# Mutating a minibinder against a C-type lectin domain-containing protein

The target was a C-type lectin domain-containing protein from Onchocercidae.

Target sequence: MRFLESENISAVKYERMCVEEDAHLVSIHSETENAFVYGLAGCERVFIGLRGQTSDRFGWLDGSRVDFKNFFPGFPLGTQYCAYMSGESMFWYTDSCFTKGCAVCKKVN

Starting binder: MLRLSLDPRLLPELLDQLAAEVVEALRASSDPDARARRRLRLSENLEIEFEGRRRDERGRPLIAVPARISHDGEEYFIFRYLRRR

A model of the two together, with the target as the first chain:
Amino acid sequence: MRFLESENISAVKYERMCVEEDAHLVSIHSETENAFVYGLAGCERVFIGLRGQTSDRFGWLDGSRVDFKNFFPGFPLGTQYCAYMSGESMFWYTDSCFTKGCAVCKKVN
Amino acid sequence: MLRLSLDPRLLPELLDQLAAEVVEALRASSDPDARARRRLRLSENLEIEFEGRRRDERGRPLIAVPARISHDGEEYFIFRYLRRR
Repeated sequence: MRFLESENISAVKYERMCVEEDAHLVSIHSETENAFVYGLAGCERVFIGLRGQTSDRFGWLDGSRVDFKNFFPGFPLGTQYCAYMSGESMFWYTDSCFTKGCAVCKKVN
Repeated sequence: MLRLSLDPRLLPELLDQLAAEVVEALRASSDPDARARRRLRLSENLEIEFEGRRRDERGRPLIAVPARISHDGEEYFIFRYLRRR
């Protein structure tokens, strides 16, 4: 099989790709959904649809309510950040929106 | 952990297998507009479908195989990239 590893592209570019499919980077609303997203991506840095301005101001790109969080203790960190899920632990971390990884999209309802 | 038939950690391998089957089906066809689809229902609430094409909307060789995954009333998409050797 000739599957390449993903082209490592940024969270910003992935969101554009999701929008072209009438979707957004994934929002996550339960531990079960978190584990499912982890299984779909199969890479070490999985961009998710959480964006934030500060540790106390963040939300989902699809506009859904933040009713579940799985940040590693001490996160979210930074300002104007993007979020990703670790491929090793399923915890969420924050970093620049221009770091590279893979992504999961969820269709707009 | 329930006696569920599917461990989430096995999903990446399964997805890679389905994608490989799509790629092989496309390679077996002489049609420049060939499409290949693989669909797998893993449970009542989980279905995975890969659909590949030899060319994208602009006529270029397709370098990514999008997958649609339906799970618990939601629809997800992932990208698997293809490079020819």

All structures and effects on binding were computed predictions, not measurements.

## Variant 1: P12Y, V65R and E75D

In the starting binder, the first parent, Pro12 lay against target Gly39 and Gly42, Val65 had no stable target contact, and Glu75 shared a backbone hydrogen bond with target Lys107. If these mutations were introduced, binding was predicted to weaken, so the parent stayed.

The variant could not be placed reliably on the target, leaving the cause unclear.

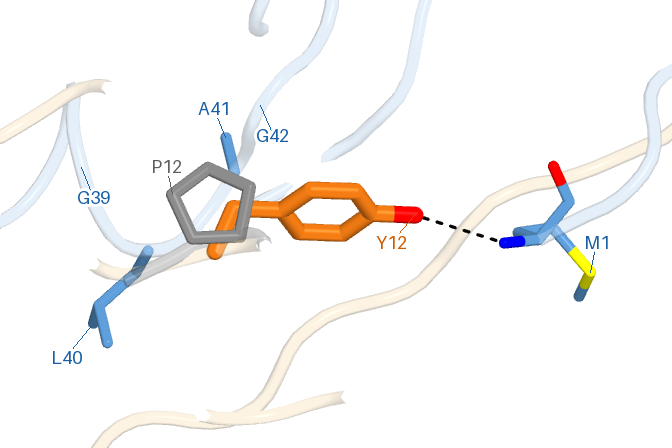
P12Y near target Met1 and Gly39 to Gly42, with the old side chain gray, the new one orange and target residues blue. In every panel, a dashed line is a polar contact in that particular model; some don't hold up in repeat predictions, and the text doesn't count them.

## Variant 2: V65L, Y76I and L82M

Binder Tyr76, on the fourth strand, nestled among target Val26, Phe36, Leu40, Val104 and Lys106 and hydrogen-bonded to Glu33. Binder Val65 and Leu82 lacked consistent target contacts. The predicted verdict was a large impairment, and the parent stayed.

No dependable binding arrangement emerged. Isoleucine lacks tyrosine's ring and hydroxyl, a plausible cause, although the other mutations may have contributed.

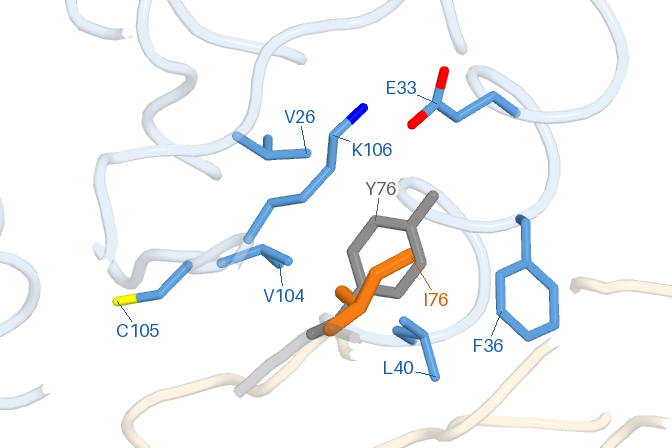
Y76I among target Val26, Glu33, Phe36, Leu40, Val104 and Lys106.

## Variant 3: D16V and Y81A

Binder Asp16, on the first helix, grazed target Met1 and Phe3, while Tyr81, on the fourth strand, rested against target Glu7. With these mutations, the modelled complex seemed more loosely bound, and both were dropped.

The binder's placement was uncertain. Trimming Tyr81 to alanine may have removed useful bulk, but that change was not isolated.

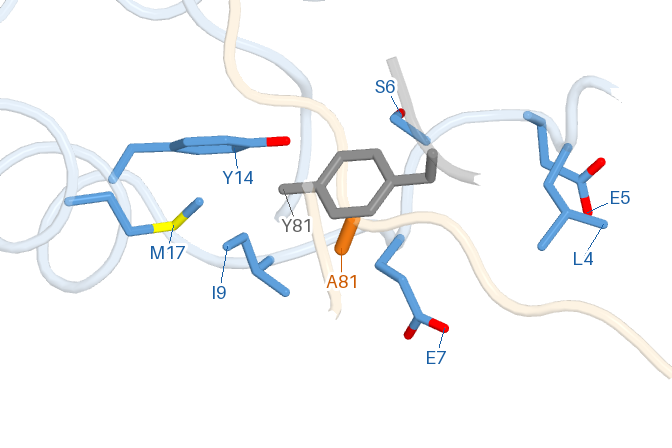
Y81A, laid onto the parent's pose, near target Glu7, Ile9, Tyr14 and Met17.

## Variant 4: I78L, Y81F and R83E

Binder Ile78 touched target Leu40 and Val104, Tyr81 met target Glu7, and loop residue Arg83 brushed target Arg2, Leu4 and Glu7. Put simply, this binder was predicted to stick about as before, so the parent stayed.

Leu78 kept only target Leu40, Phe81 met target Ser6, Ile9 and Tyr14, and Glu83 leaned on target Arg2. Binder Leu11 lost target Gly39. Gains and losses may have cancelled.

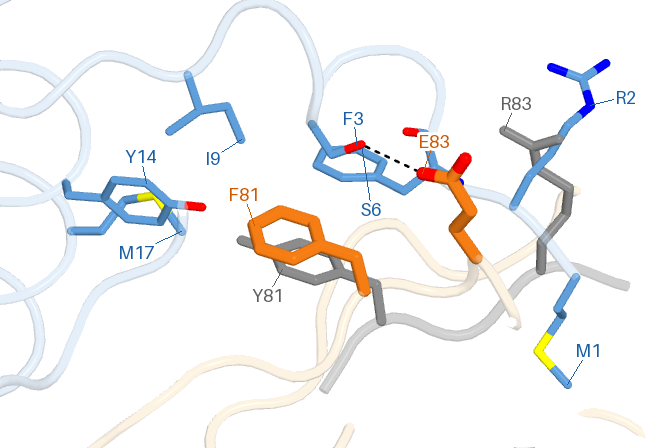
Y81F and R83E near target Arg2, Ser6, Ile9 and Tyr14.

## Variant 5: Y76M and F79D

Binder Tyr76 occupied the patch around target Phe36, while Phe79 covered target Tyr14, Met17 and Cys105. If both were replaced this way, binding was expected to weaken greatly. Neither mutation was kept.

No trustworthy complex resulted. Losing the tyrosine's hydrogen bond and putting a charge against a largely nonpolar surface could each have been costly.

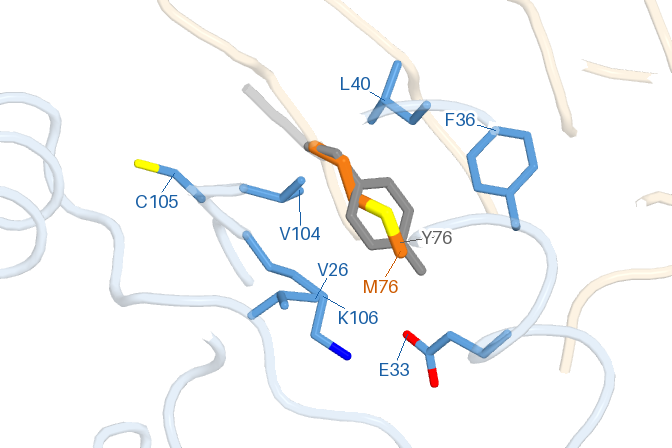
Y76M among target Val26, Glu33, Phe36, Leu40 and Lys106.

## Variant 6: Y76W

This mutation alone enlarged binder Tyr76, which combined nonpolar contacts with a hydrogen bond to target Glu33. The prediction was a probable impairment, so tyrosine stayed.

Tryptophan kept most neighbours but lost that bond and target Val104. Binder Ala19, Glu74 and Ile78 lost target Phe3, Lys106 and Leu40, respectively, and Glu74 approached the like-charged target Glu33. A new salt bridge from binder Glu75 to target Lys107 apparently did not compensate. The site probably suited tyrosine's particular size and hydroxyl.

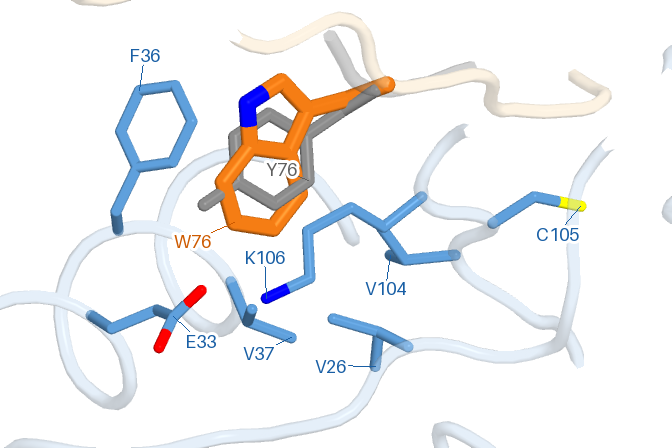
Y76W among target Val26, Glu33, Phe36, Val104 and Lys106.

## Variant 7: L11F

Binder Leu11, on the first helix, touched target Phe36 and Gly39. With L11F, the modelled complex seemed about as tightly bound, and leucine stayed.

Phenylalanine kept both contacts and added target Leu40, suggesting room for a larger side chain but little reward.

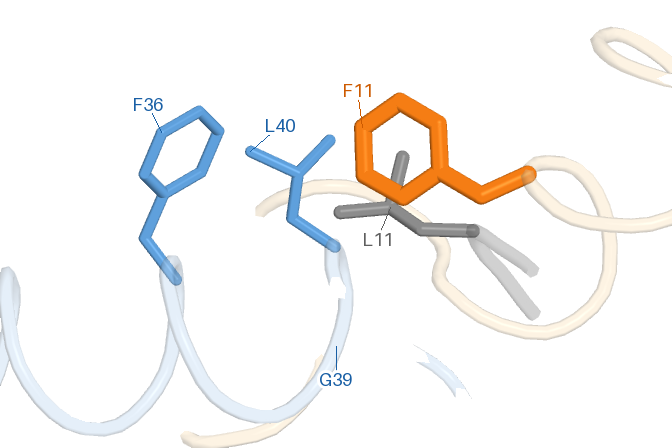
L11F beside target Phe36, Gly39 and Leu40.

## Variant 8: R27E and Y81I

Binder Arg27, on the first helix, had no lasting target contact, and Tyr81 touched target Glu7. In short, the pair left predicted binding about where it was and was not adopted.

Glu27 grazed target Met1, Ile81 formed a backbone hydrogen bond with target Leu4, and binder Asp16 settled against target Phe3. An aromatic ring at position 81 appeared dispensable.

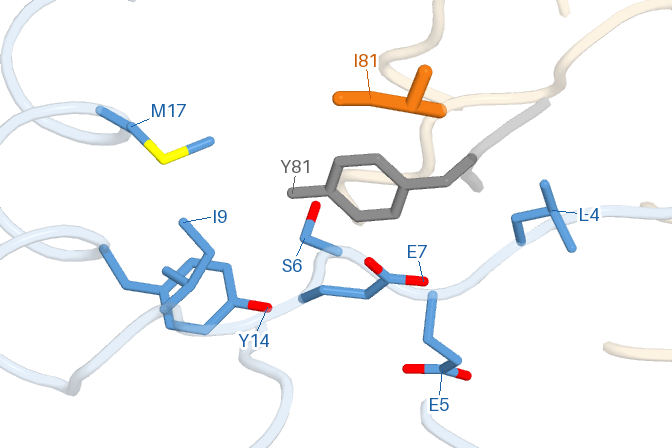
Y81I near target Leu4, Glu7, Ile9 and Tyr14.

## Variant 9: V65F and Y76E

Binder Val65, on the third strand, made no regular target contact, whereas Tyr76 bonded to target Glu33. If these mutations were introduced, binding was predicted to weaken sharply, so the parent stayed.

The variant found no reliable placement. Glutamate would bring negative charge beside target Glu33 in mostly nonpolar surroundings, a likely penalty, though V65F could share the blame.

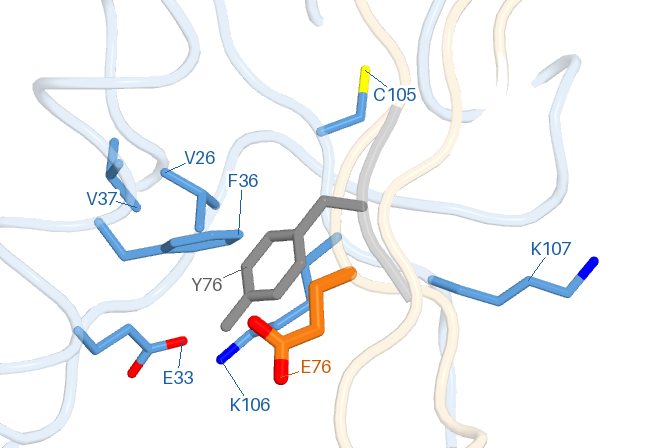
Y76E, laid onto the parent's pose, near target Val26, Glu33, Phe36 and Lys106.

## Variant 10: L11R and E75Q

Binder Leu11 contacted target Phe36 and Gly39, and Glu75 paired with target Lys107 through the backbone. The computed result was a probable wash, and neither mutation was retained.

Arg11 lost the leucine's contacts, while Gln75 preserved the pairing. Binder Arg3 reached target Tyr38 and binder Leu82 reached target Phe3, perhaps offsetting the loss.

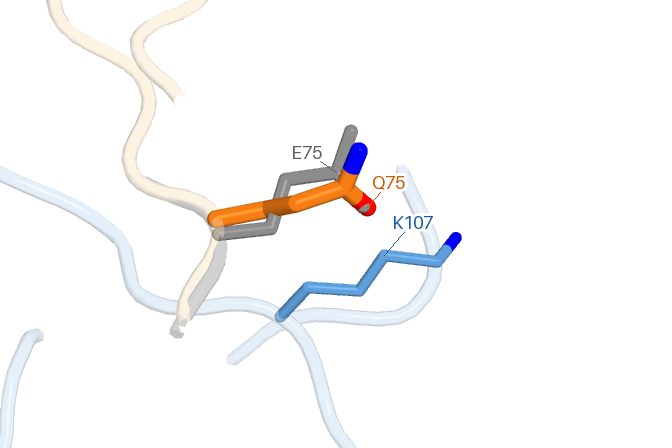
E75Q beside target Lys107.

## Variant 11: E75K

This mutation reversed the charge of binder Glu75, next to target Lys107. With E75K, the predicted complex seemed about as tightly bound, and the parent stayed.

Lysine kept both the contact and the backbone hydrogen bond, suggesting that charge mattered little here.

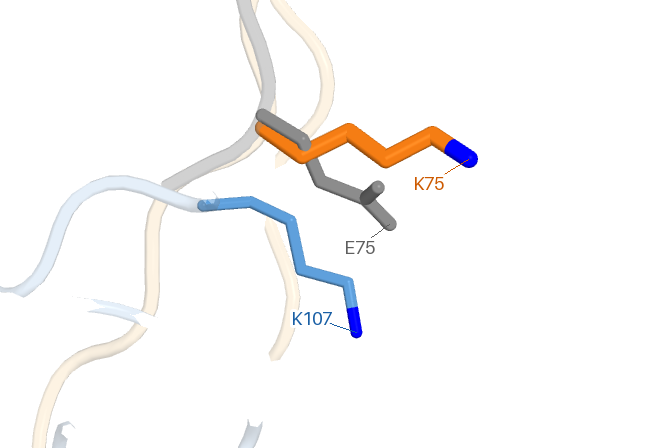
E75K beside target Lys107.

## Variant 12: A25E and F77I

Binder Ala25, on the first helix, had no stable target contact. Phe77 touched target Ala23, Cys105 and Lys107, with a backbone hydrogen bond to Cys105. Put simply, the mutations were predicted to make the binder stick more tightly, and this variant became the parent.

Ile77 kept the bond and exchanged target Ala23 for Glu21, while Glu25 stayed unengaged. Isoleucine's preference for strands may have helped, but the contacts did not settle which mutation mattered.

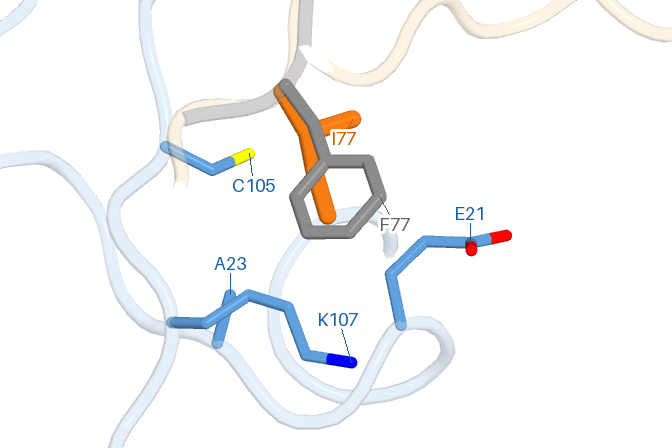
F77I among target Glu21, Ala23, Cys105 and Lys107.

## Variant 13: P12R, P66R and F79P

Binder Pro12 lay against target Gly39 and Gly42, third-strand Pro66 lacked a consistent partner, and Phe79 covered target Tyr14, Met17 and Cys105. If all three mutations were introduced, binding was predicted to improve, and they were carried forward.

Arg12 touched target Tyr38, Ala41 and Gly42 and hydrogen-bonded to the Ala41 backbone. Arg66 formed a salt bridge with target Glu21, and Pro79 kept the phenylalanine's partners. Binder Pro8 also gained target Tyr38. The long arginines plausibly supplied polar interactions unavailable to proline, although no mutation was tested alone.

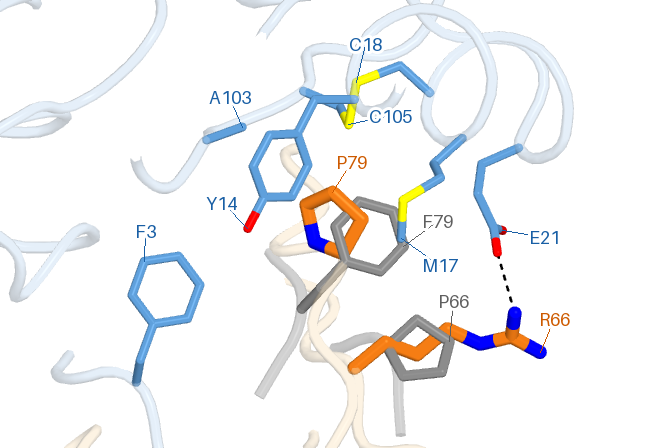
F79P and P66R near target Tyr14, Met17, Glu21 and Cys105.

## Variant 14: L82F

In the new parent, Leu82 on the fourth strand rested against target Leu4 and Glu5. The prediction for L82F was a probable improvement, and it joined the parent.

Phenylalanine added target Ser6. Binder Arg12 traded packing against target Ala41 and Gly42 for Gly39 and a hydrogen bond to the Gly87 backbone, while binder Ile77 lost its packing against target Cys105. The broader ring probably covered the target's N-terminal loop better.

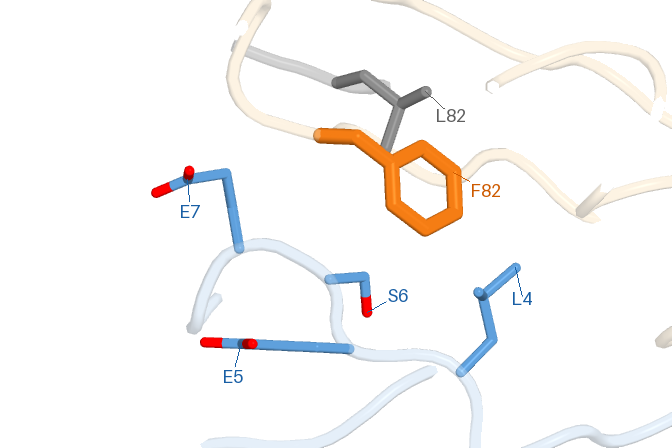
L82F beside target Leu4, Glu5, Ser6 and Glu7.

## Variant 15: L2F, L15E and Y81E

Binder Leu2, in a loop, had no lasting target contact, and helical Leu15 touched target Leu40. Tyr81 now contacted target Glu7, Ile9 and Met17 and paired with the Glu7 backbone. With these mutations, the modelled complex seemed more loosely bound, so the parent stayed.

The binder shifted, and neither Phe2 nor Glu15 engaged the target. Glu81 gained hydrogen bonds to target Ser6 and a salt bridge with target Lys13, but binder Pro8 lost target Ala35 and Tyr38, and Leu11 lost target Phe36. Lost nonpolar packing may have outweighed the new interactions.

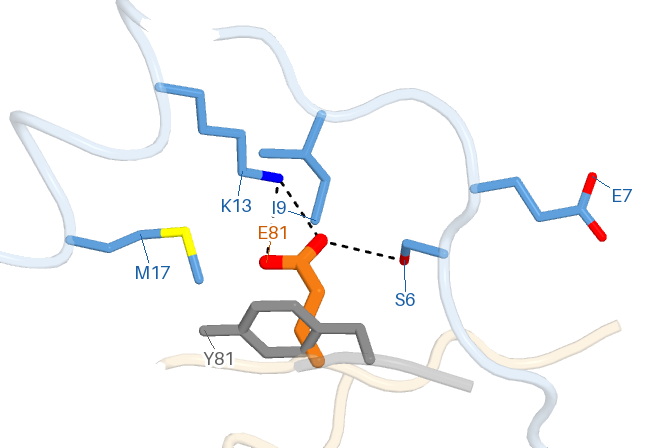
Y81E near target Ser6, Glu7, Ile9, Lys13 and Met17.

## Variant 16: E74D and R83P

Binder Glu74 leaned on target Lys106, and Arg83 now formed a salt bridge with target Glu7. Simply put, the pair was predicted to make the binder stick less tightly, and it was discarded.

Asp74 kept target Lys106 but sat near the like-charged target Glu33, while Pro83 only grazed target Glu5. Repulsion and the lost bridge were plausible causes, despite a new bridge between binder Arg68 and target Glu21.

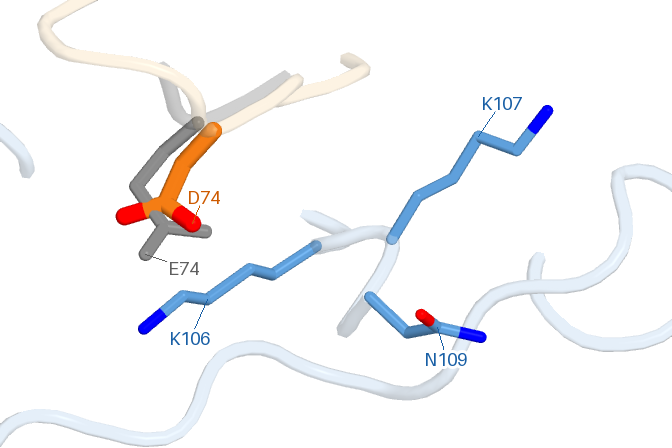
E74D near target Lys106, Lys107 and Asn109.

## The resulting design

Variant 14 was the best overall, carrying P12R, A25E, P66R, F77I, F79P and L82F. Its predicted binding was far better than the starting design's, and its interface was modelled with confidence.

Final binder: MLRLSLDPRLLRELLDQLAAEVVEELRASSDPDARARRRLRLSENLEIEFEGRRRDERGRPLIAVRARISHDGEEYIIPRYFRRR

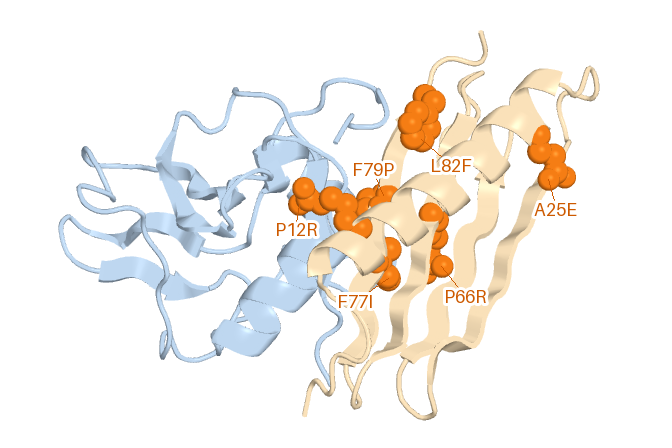
The final complex, with the target pale blue, the binder pale orange and side chains that differ from the start as orange spheres.

## What the predictions favored

The predictions favored a binder strand paired with the backbone of target Lys107, Cys105 and Glu7 through positions 75, 77 and 81. Tyrosine was preferred at 76, reaching target Glu33 across a nonpolar patch. Binder Leu11, Leu15, Leu46, Ile69, His71 and Ile78 added cover over target Phe36 and Leu40.

Phenylalanine at 82 helped on its own. Isoleucine at 77, proline at 79 and arginines at 12 and 66 were favored within combinations. Position 11 tolerated phenylalanine or arginine, 75 glutamine or lysine, and 81 other bulky nonpolar residues.

The predictions argued against replacing Tyr76. Less certainly, because the mutations came in groups, they discouraged acidic residues at 15, 79 and 81, alanine at 81, and shortening Glu74 while removing the Arg83 salt bridge.